# Side-chain swaps in a minibinder against an SRPBCC family protein

A glutamate on a loop of the target, an SRPBCC family protein, was the most distinctive residue of the site, placing a negative charge beside a patch of leucines, prolines and alanines. Facing it was a 67-residue minibinder of three helices. All structures and binding outcomes described here were computed, not measured.

Target sequence: MLTGSSCAAAAAPSAPLLVTRSIVVSAPADKVWKVVGNFGDMSYFSAAVKSTEIVSGRNNQPGAQRRITLKEGGVVVETLTARKERPYRLSYRMDESPLPVSNYRSTISVIPSGQDSKVTWSGQFNSRAAAEDGDQVAVKAITGLYDAGLASIKEVAER

Starting binder sequence: MSKEIAKGLIQFFKGLRSLPGYKPDKEIRKFFREKIKELKKVKKKTKDKEFKKMIDEEIEYYKKQLK

Co-folded model of the target and the binder:
């Protein structure tokens, strides 16, 4: 049945789940980036986030860790893995989370689209949910997170 | 709060609560009262029956946490 599959210490990962969401924002990309591109500042997402704090490293430099306190309780710790302004892109991994996900990594990008911007939030992860439909639970939660976050970015950037 | 933000947050927080050991602290209960008020406002603005059901379920969850 299981033939030595775990002996290499590097478990062969199951195929990751993928969530990609996008929104069009009626604002120039540099303005949208001022809203979303500061790793240590998630004030655009005050609907879900109580506070954000850089707890290790220097803000906006790879290796920086942010601690996010959620309004409904729970703490997320994430490490910035890449940040570029050509193109506007922010990538990070989740180190600690109350969410039903593991091996989580994500990218937010902002691309000019005529006079507007397309903001894309993509995530790769596995499910940690206990239910038989755990993959669906994880995908639904992350989809909701991205949709709410993208709509929040839009509201702030279009002011 | 817009319909889009509210819908996404309901989905997100339902996922958050799916893991064992989640317990709100004292300060978070204050936010639950505010959440009920916000959700009632969003409910009045929509005619989407399924979304109204989502809102009602979320309000019931918050009311239980305030006991």
């Amino acid at each position: 049945m299981l033939t030595g599959s775990s002996c290499a210490a590097a478990a062969a990962p199951s195929a990751p789940l993928l969530v990609t969401r996008s929104i069009v924002v009626s604002a120039p990309a540099d303005k949208v980036w001022k809203v979303v591109g500061n790793f240590g500042d998630m004030s655009y997402f005050s609907a879900a986030v109580k506070s954000t704090e850089i707890v290790s490293g220097r803000n906006n430099q790879p290796g920086a860790q942010r601690r996010i306190t959620l309004k409904e309780g729970g703490v997320v710790v994430e490490t910035l893995t890449a940040r570029k302004e050509r193109p506007y892109r922010l990538s990070y991994r989740m180190d600690e989370s109350p969410l039903p996900v593991s091996n989580y990594r994500s990218t937010i990008s902002v691309i000019p689209s005529g006079q507007d911007s397309k903001v894309t939030w993509s995530g790769q992860f596995n499910s940690r949910a206990a239910a038989e439909d755990g993959d669906q639970v994880a995908v639904k939660a992350i989809t909701g997170l991205y949709d709410a976050g993208l709509a929040s970015i839009k509201e702030v950037a279009e002011r | 709060m817009s319909k889009e933000i509210a819908k996404g947050l309901i989905q997100f927080f339902k996922g958050l609560r799916s893991l064992p050991g989640y317990k709100p602290d004292k300060e978070i209960r204050k936010f639950f009262r505010e959440k009920i008020k916000e959700l009632k406002k969003v409910k009045k603005k929509t005619k989407d029956k399924e979304f109204k059901k989502m809102i009602d379920e979320e309000i019931e969850y918050y009311k239980k946490q305030l006991k």

In each round, a script applied swaps to the best design so far, called the template. All swaps were in the binder.

## Round 1: L16M, S18L, L19E and E58H

Binder Leu16 and Leu19 lay against target Pro98 and Leu99, Ser18 grazed target Pro100, and Glu58 sat near the like charge of target Glu72. The four swaps gave what was likely a far poorer binder than the template. The variant could not be placed reliably. Bringing a carboxylate to the nonpolar patch at position 19 was one plausible cause.

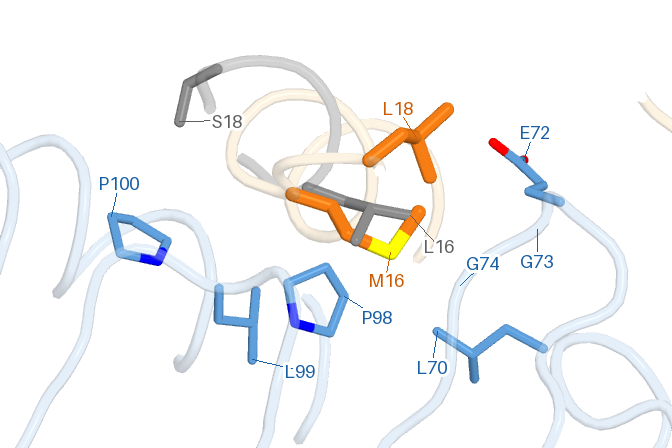
L16M and S18L are shown near target Leu70, Pro98, Leu99 and Pro100, with old side chains gray, new ones orange and target residues blue. These views use one predicted model apiece and draw its polar contacts as dashes; the text counts only contacts that most of the models share.

## Round 2: I5R and R17W

In the binder's first helix, Ile5 touched target Ala151, Ser152 and Glu155, while Arg17 formed a salt bridge with target Glu72. Predicted binding moved sharply downward. No dependable arrangement emerged, so the cause remained uncertain, although tryptophan could not have preserved the charge pair.

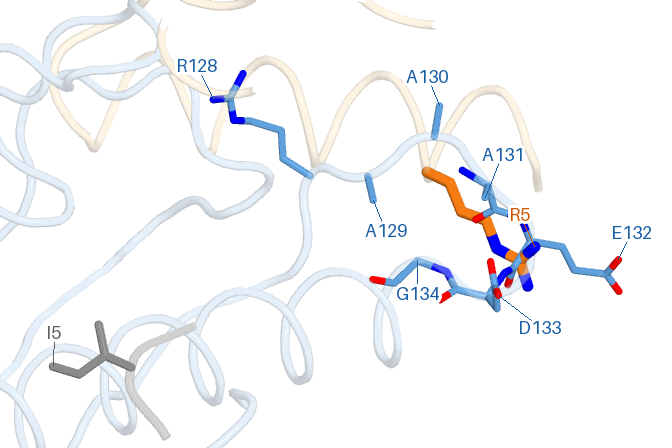
I5R is overlaid on the earlier design's pose, with target Arg128 through Gly134.

## Round 3: F12S and R17M

Binder Phe12 rested on target Leu99 and Leu145, and Arg17 paired with target Glu72. These swaps were predicted to hinder binding severely, and the starting design remained the template. Again the pose was unresolved. Losing a large hydrophobic ring and a complementary charge together probably left the helix poorly anchored.

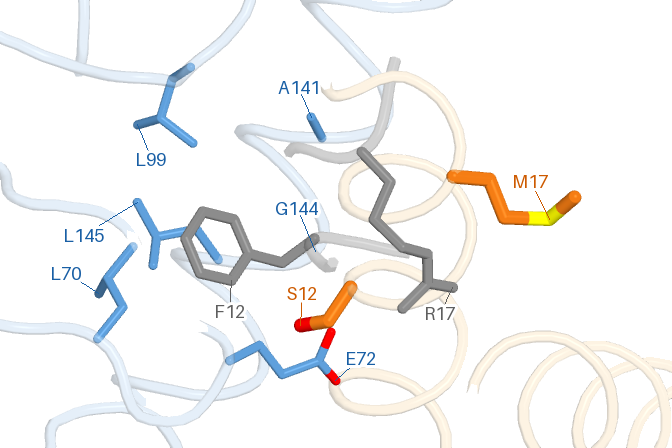
F12S and R17M are overlaid on the earlier design's pose, near target Glu72, Leu99 and Leu145.

## Round 4: F13H and S18Y

Binder Phe13 contacted target Ala48 and Glu72, whereas Ser18 only brushed target Pro100 and Val137. The prediction was essentially no change in binding, and neither swap was kept. His13 had no persistent contact, but Tyr18 met target Ala131 and Val137, with a backbone hydrogen bond to Ala130. Binder Arg17 and Tyr22 lost their bonds to target Glu72, so gains and losses may have cancelled.

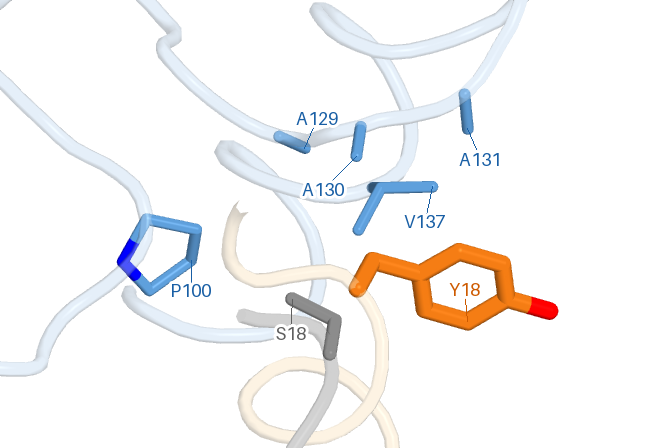
S18Y is shown with target Ala130, Ala131 and Val137.

## Round 5: I5L and Q11N

Binder Ile5 lay along target Ala151, Ser152 and Glu155, and Gln11 skimmed target Lys140, Ala141 and Gly144. The swaps rendered the binder far more potent in predicted binding, and it became the template. Leu5 now rested against target Ala47 and Ala148, and Asn11 against target Lys140. The small nonpolar alanines may have suited leucine's shape, but the two contributions could not be separated.

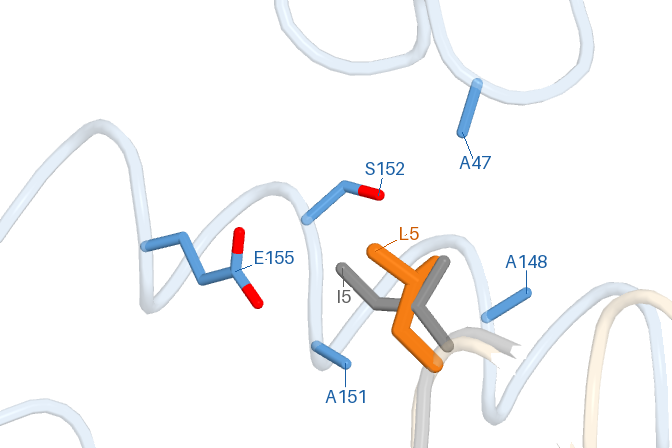
I5L is shown among target Ala47, Ala148, Ala151, Ser152 and Glu155.

## Round 6: N11F and I28V

Binder Asn11 touched target Lys140, and Ile28, in the second helix, touched target Glu72 and Gly73. The pair of swaps yielded a likely better binder, which became the template. Phe11 still met Lys140, while the shorter Val28 retained only Glu72. A smaller residue may have fitted that target loop more easily, though no new contact explained the gain.

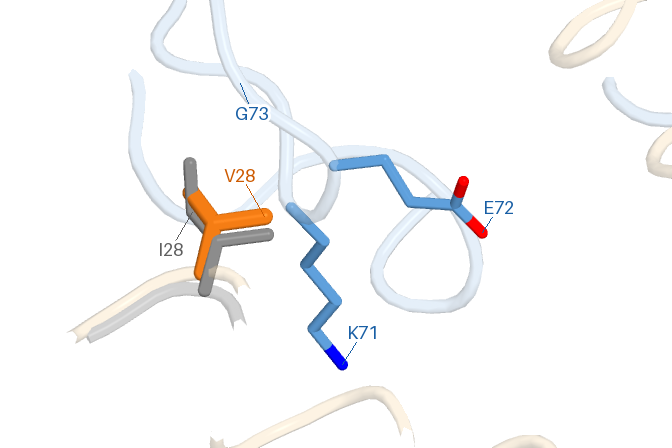
I28V is shown beside target Lys71, Glu72 and Gly73.

## Round 7: F11N and R29K

Binder Phe11 leaned on target Lys140, and Arg29, in the second helix, had no lasting target contact. Modelled binding moved neither appreciably up nor down, and the template stood. Asn11 kept the Lys140 contact and Lys29 stayed off the interface. The ring thus seemed dispensable, pointing indirectly to I28V as the source of the preceding gain.

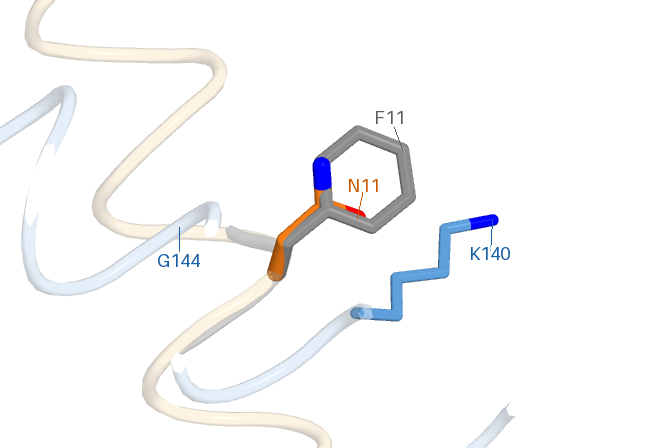
F11N is shown with target Lys140 and Gly144.

## Round 8: F11N, F32W, K35N and Q65R

Binder Phe11 touched target Lys140. In the second helix, Phe32 lay against target Glu72 and Lys35 formed a salt bridge with it, while Gln65, in the third, had no stable target partner. The combination was predicted to help binding, and all four swaps were carried forward.

Trp32 kept the packing and added a hydrogen bond to Glu72, which binder Tyr62 largely released. Asn11 stayed on Lys140, neither Asn35 nor Arg65 held the target, and binder Leu16 gained contact with target Leu70. The indole NH, a donor that phenylalanine lacks, offered a plausible explanation, but F32W was never tested alone.

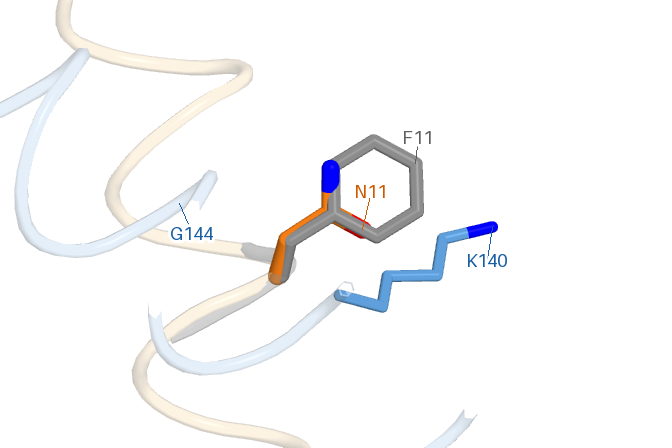
F11N is shown beside target Lys140 and Gly144.

## Round 9: L9F and Y62F

Binder Leu9 sat among target Ala47, Ala48 and Ala148, and Tyr62, in the third helix, grazed target Glu72. The prediction was a much worse binder, which was discarded. Phe9 kept those neighbors and added target Phe45, while Phe62 made no regular contact. Binder Leu5 lost target Ala47 and binder Phe12 lost target Leu70, suggesting that the bulkier ring had shifted the helix.

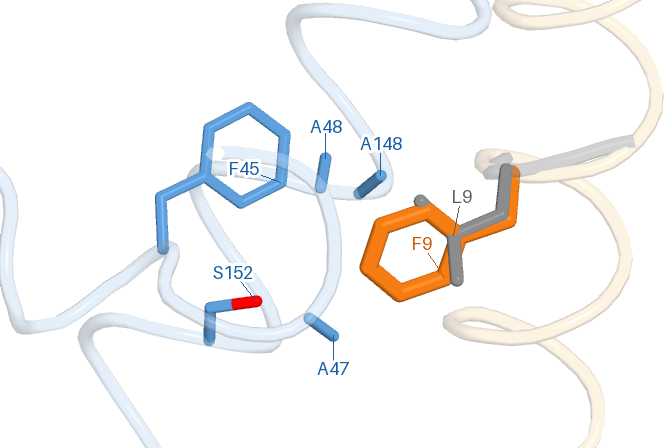
L9F is shown among target Phe45, Ala47, Ala48 and Ala148.

## Round 10: E4K and G15R

In the first helix, Glu4 lightly touched target Ala151, and Gly15 lay just within reach of target Leu99, Pro100 and Ala141. The swaps rendered the binder far less potent in modelled binding and were dropped. Lys4 remained peripheral, but Arg15 pressed against target Lys140 and Ala141. Repulsion from the lysine, with crowding where there had been no side chain, was the likely cause.

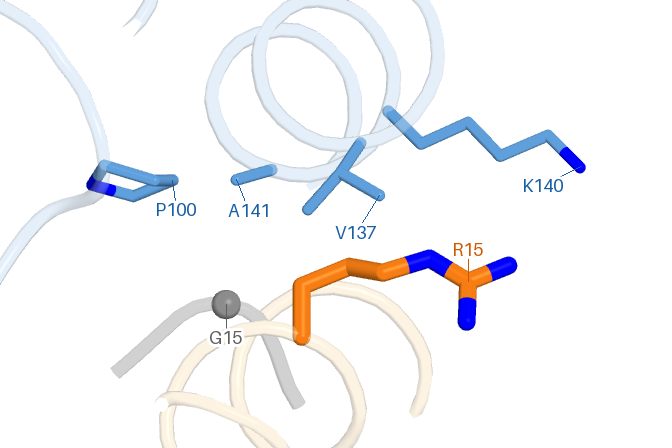
G15R is shown with target Pro100, Val137, Lys140 and Ala141.

## Round 11: R17V and E27D

Binder Arg17 and Glu27 formed salt bridges with target Glu72 and Lys50, respectively. The variant was likely a far poorer binder than the template and was set aside. Asp27 preserved its bridge from the second helix, whereas Val17 left Glu72 for packing and a backbone hydrogen bond with target Pro98. The missing charge pair therefore seemed the likelier source of the loss.

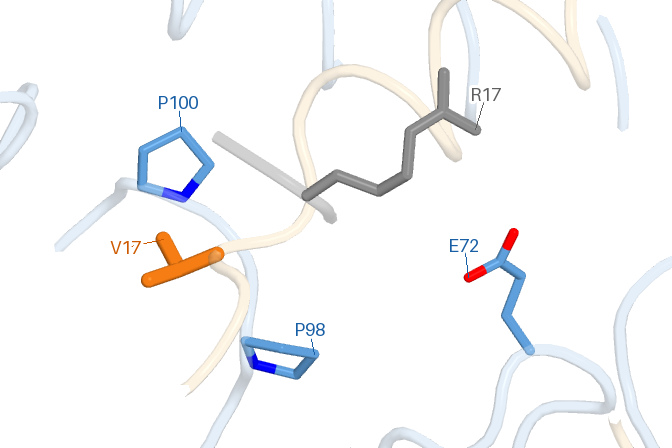
R17V is shown with target Glu72, Pro98 and Pro100.

## Round 12: L5E and Y62L

Binder Leu5 contacted target Ala47 and Ala148, and Tyr62 was marginally in touch with target Glu72. Computed binding stayed about level, leaving the template in place. Glu5 retained Ala148 and hydrogen-bonded to target Ser152, while Leu62 had no persistent partner. Position 5 apparently lay close enough to the polar rim to trade some packing for a hydrogen bond.

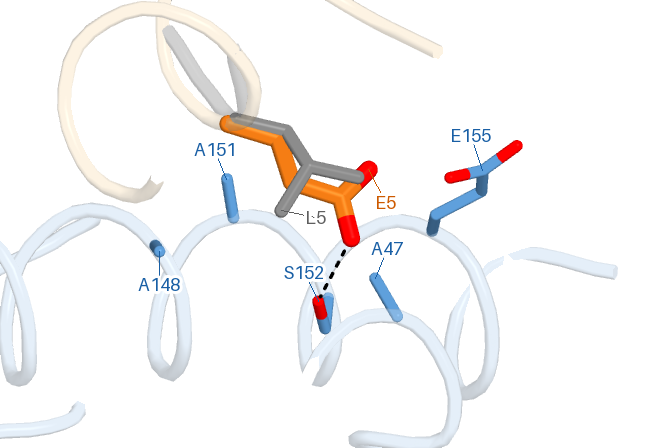
L5E is shown with target Ala47, Ala148 and Ser152.

## Round 13: N11D and R17Q

Binder Asn11 rested on target Lys140, and Arg17 bridged to target Glu72. The swaps were predicted to hinder binding greatly and were not retained. Asp11 gained a salt bridge with Lys140, and Gln17 hydrogen-bonded to Glu72. A neutral hydrogen bond may have been a poor substitute for arginine's charge, particularly with binder Glu58 nearby, although a cost from Asp11 could not be excluded.

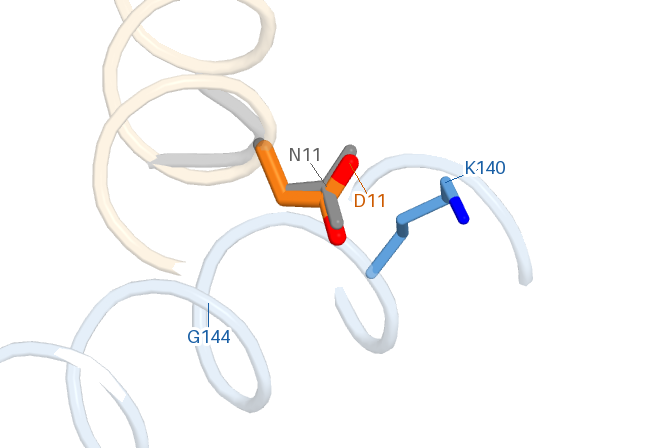
N11D is shown with target Lys140 and Gly144.

## Round 14: F12Y and Y62H

Binder Phe12 nestled among target Ala48, Leu70, Leu99 and Leu145, while Tyr62 brushed target Glu72. The result was a far worse predicted binder, and the template stood. Tyr12 kept only Leu99 and Leu145, His62 made no lasting contact, and binder Leu9, Phe13 and Leu16 all lost some packing. The nonpolar pocket probably accommodated the added hydroxyl badly, since burying such a group without a partner is costly.

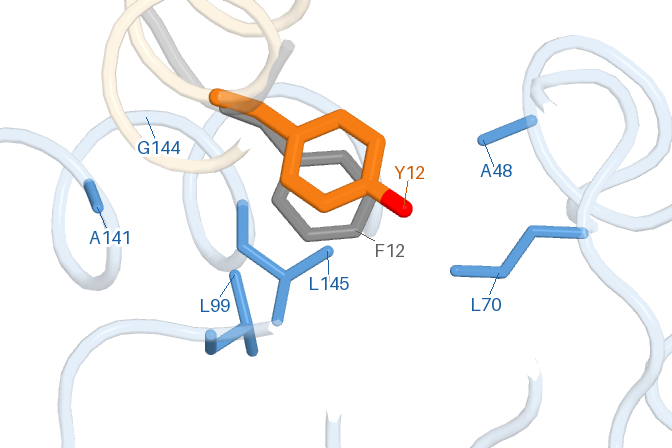
F12Y is shown among target Ala48, Leu70, Leu99 and Leu145.

## Round 15: L9G and F31Y

Binder Leu9 covered target Ala47, Ala48 and Ala148, and Phe31, in the second helix, touched target Lys71. In the prediction, the swaps left the binder much less potent, and both were rejected. Gly9 scarcely reached the target, although Tyr31 added a hydrogen bond to the backbone of target Ala47. Glycine likely left a gap over the alanines and may also have destabilized the helix.

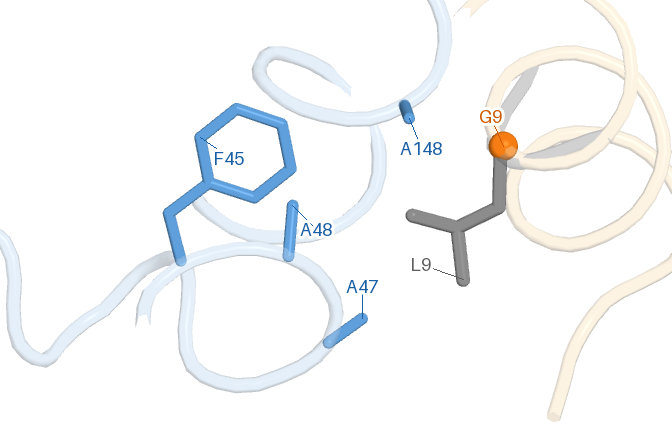
L9G is shown with target Phe45, Ala47, Ala48 and Ala148.

## Round 16: N11A and F13L

Binder Asn11 met target Lys140, and Phe13 met target Ala48 and Glu72. The variant was likely on par with the template and did not replace it. Ala11 made only glancing contacts and Leu13 kept Glu72 alone, while binder Phe12 gained target Phe45. Neither replaced side chain appeared essential, perhaps because neighbors could adjust.

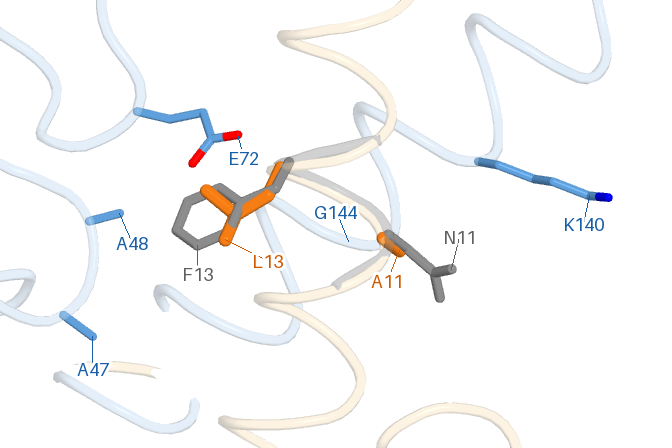
N11A and F13L are shown with target Ala48, Glu72 and Lys140.

## Round 17: E4D and L16V

Binder Glu4 skimmed target Ala151, and Leu16 spanned target Leu70, Glu72, Pro98 and Leu99. Predicted binding shifted little in either direction, so the template was retained. Asp4 remained at the margin, and Val16 kept all but Leu99. A smaller hydrophobic residue seemed sufficient to cover most of this patch.

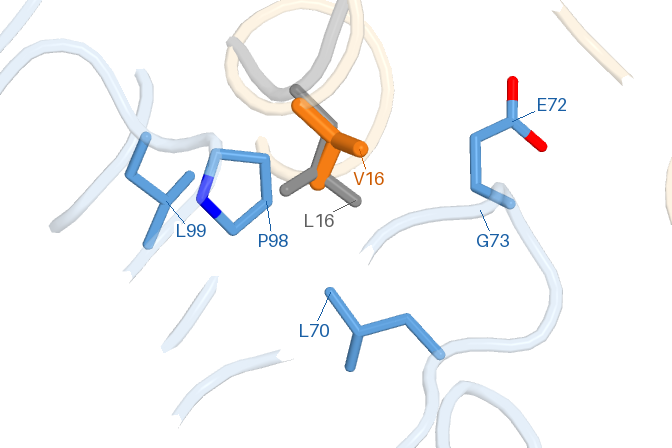
L16V is shown among target Leu70, Glu72, Pro98 and Leu99.

## Round 18: L5M and Y22G

Binder Leu5 lay on target Ala47 and Ala148, and Tyr22, in the loop after the first helix, hydrogen-bonded to the backbone of target Glu72. The swaps were expected to hinder binding and were not adopted. Met5 turned toward target Ala151, Ser152 and Glu155, as the original isoleucine had, and Gly22 lost the hydrogen bond. Either change, or a more flexible loop, could have accounted for the decline.

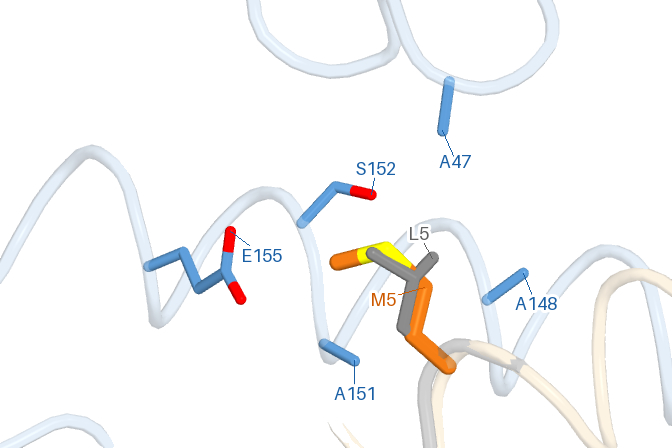
L5M is shown with target Ala47, Ala148, Ala151, Ser152 and Glu155.

## The final design and the target's preferences

The best design was the template from round 8, which differed from the start by I5L, Q11N, I28V, F32W, K35N and Q65R. It was predicted to bind far better than the starting design, through a confidently modelled interface.

Final binder sequence: MSKELAKGLINFFKGLRSLPGYKPDKEVRKFWRENIKELKKVKKKTKDKEFKKMIDEEIEYYKKRLK

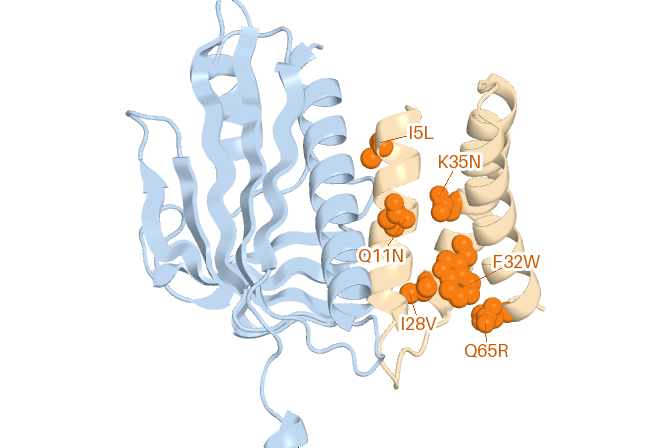
The final complex is shown with the target pale blue, the binder pale orange and the side chains that differ from the start as orange spheres.

The predictions favored a closely fitted hydrophobic face on the binder's first helix, with Leu9 over the target's alanines, Phe12 in its leucine-lined pocket, and leucine or valine at position 16 beside target Leu70 and Pro98. Leucine suited position 5, although glutamate was tolerated. Position 11 accepted asparagine, phenylalanine or alanine, and position 13 accepted histidine or leucine in place of phenylalanine.

Around target Glu72, the predictions favored a positive charge and hydrogen-bond donors, supplied by binder Arg17, Tyr22 and Trp32, with the compact Val28 alongside. Every variant that replaced Arg17 fared far worse, although round 4 lost its salt bridge without a net penalty. At the edges, binder Glu27 paired with target Lys50, and binder Ser2 with target Glu155.

The predictions disfavored glycine or phenylalanine at binder position 9, a hydroxyl-bearing residue at 12, a bulky cation at 15 near target Lys140 and, less certainly, an acid at 19 or glycine at 22. Because swaps always came in groups, each of these preferences remained an inference.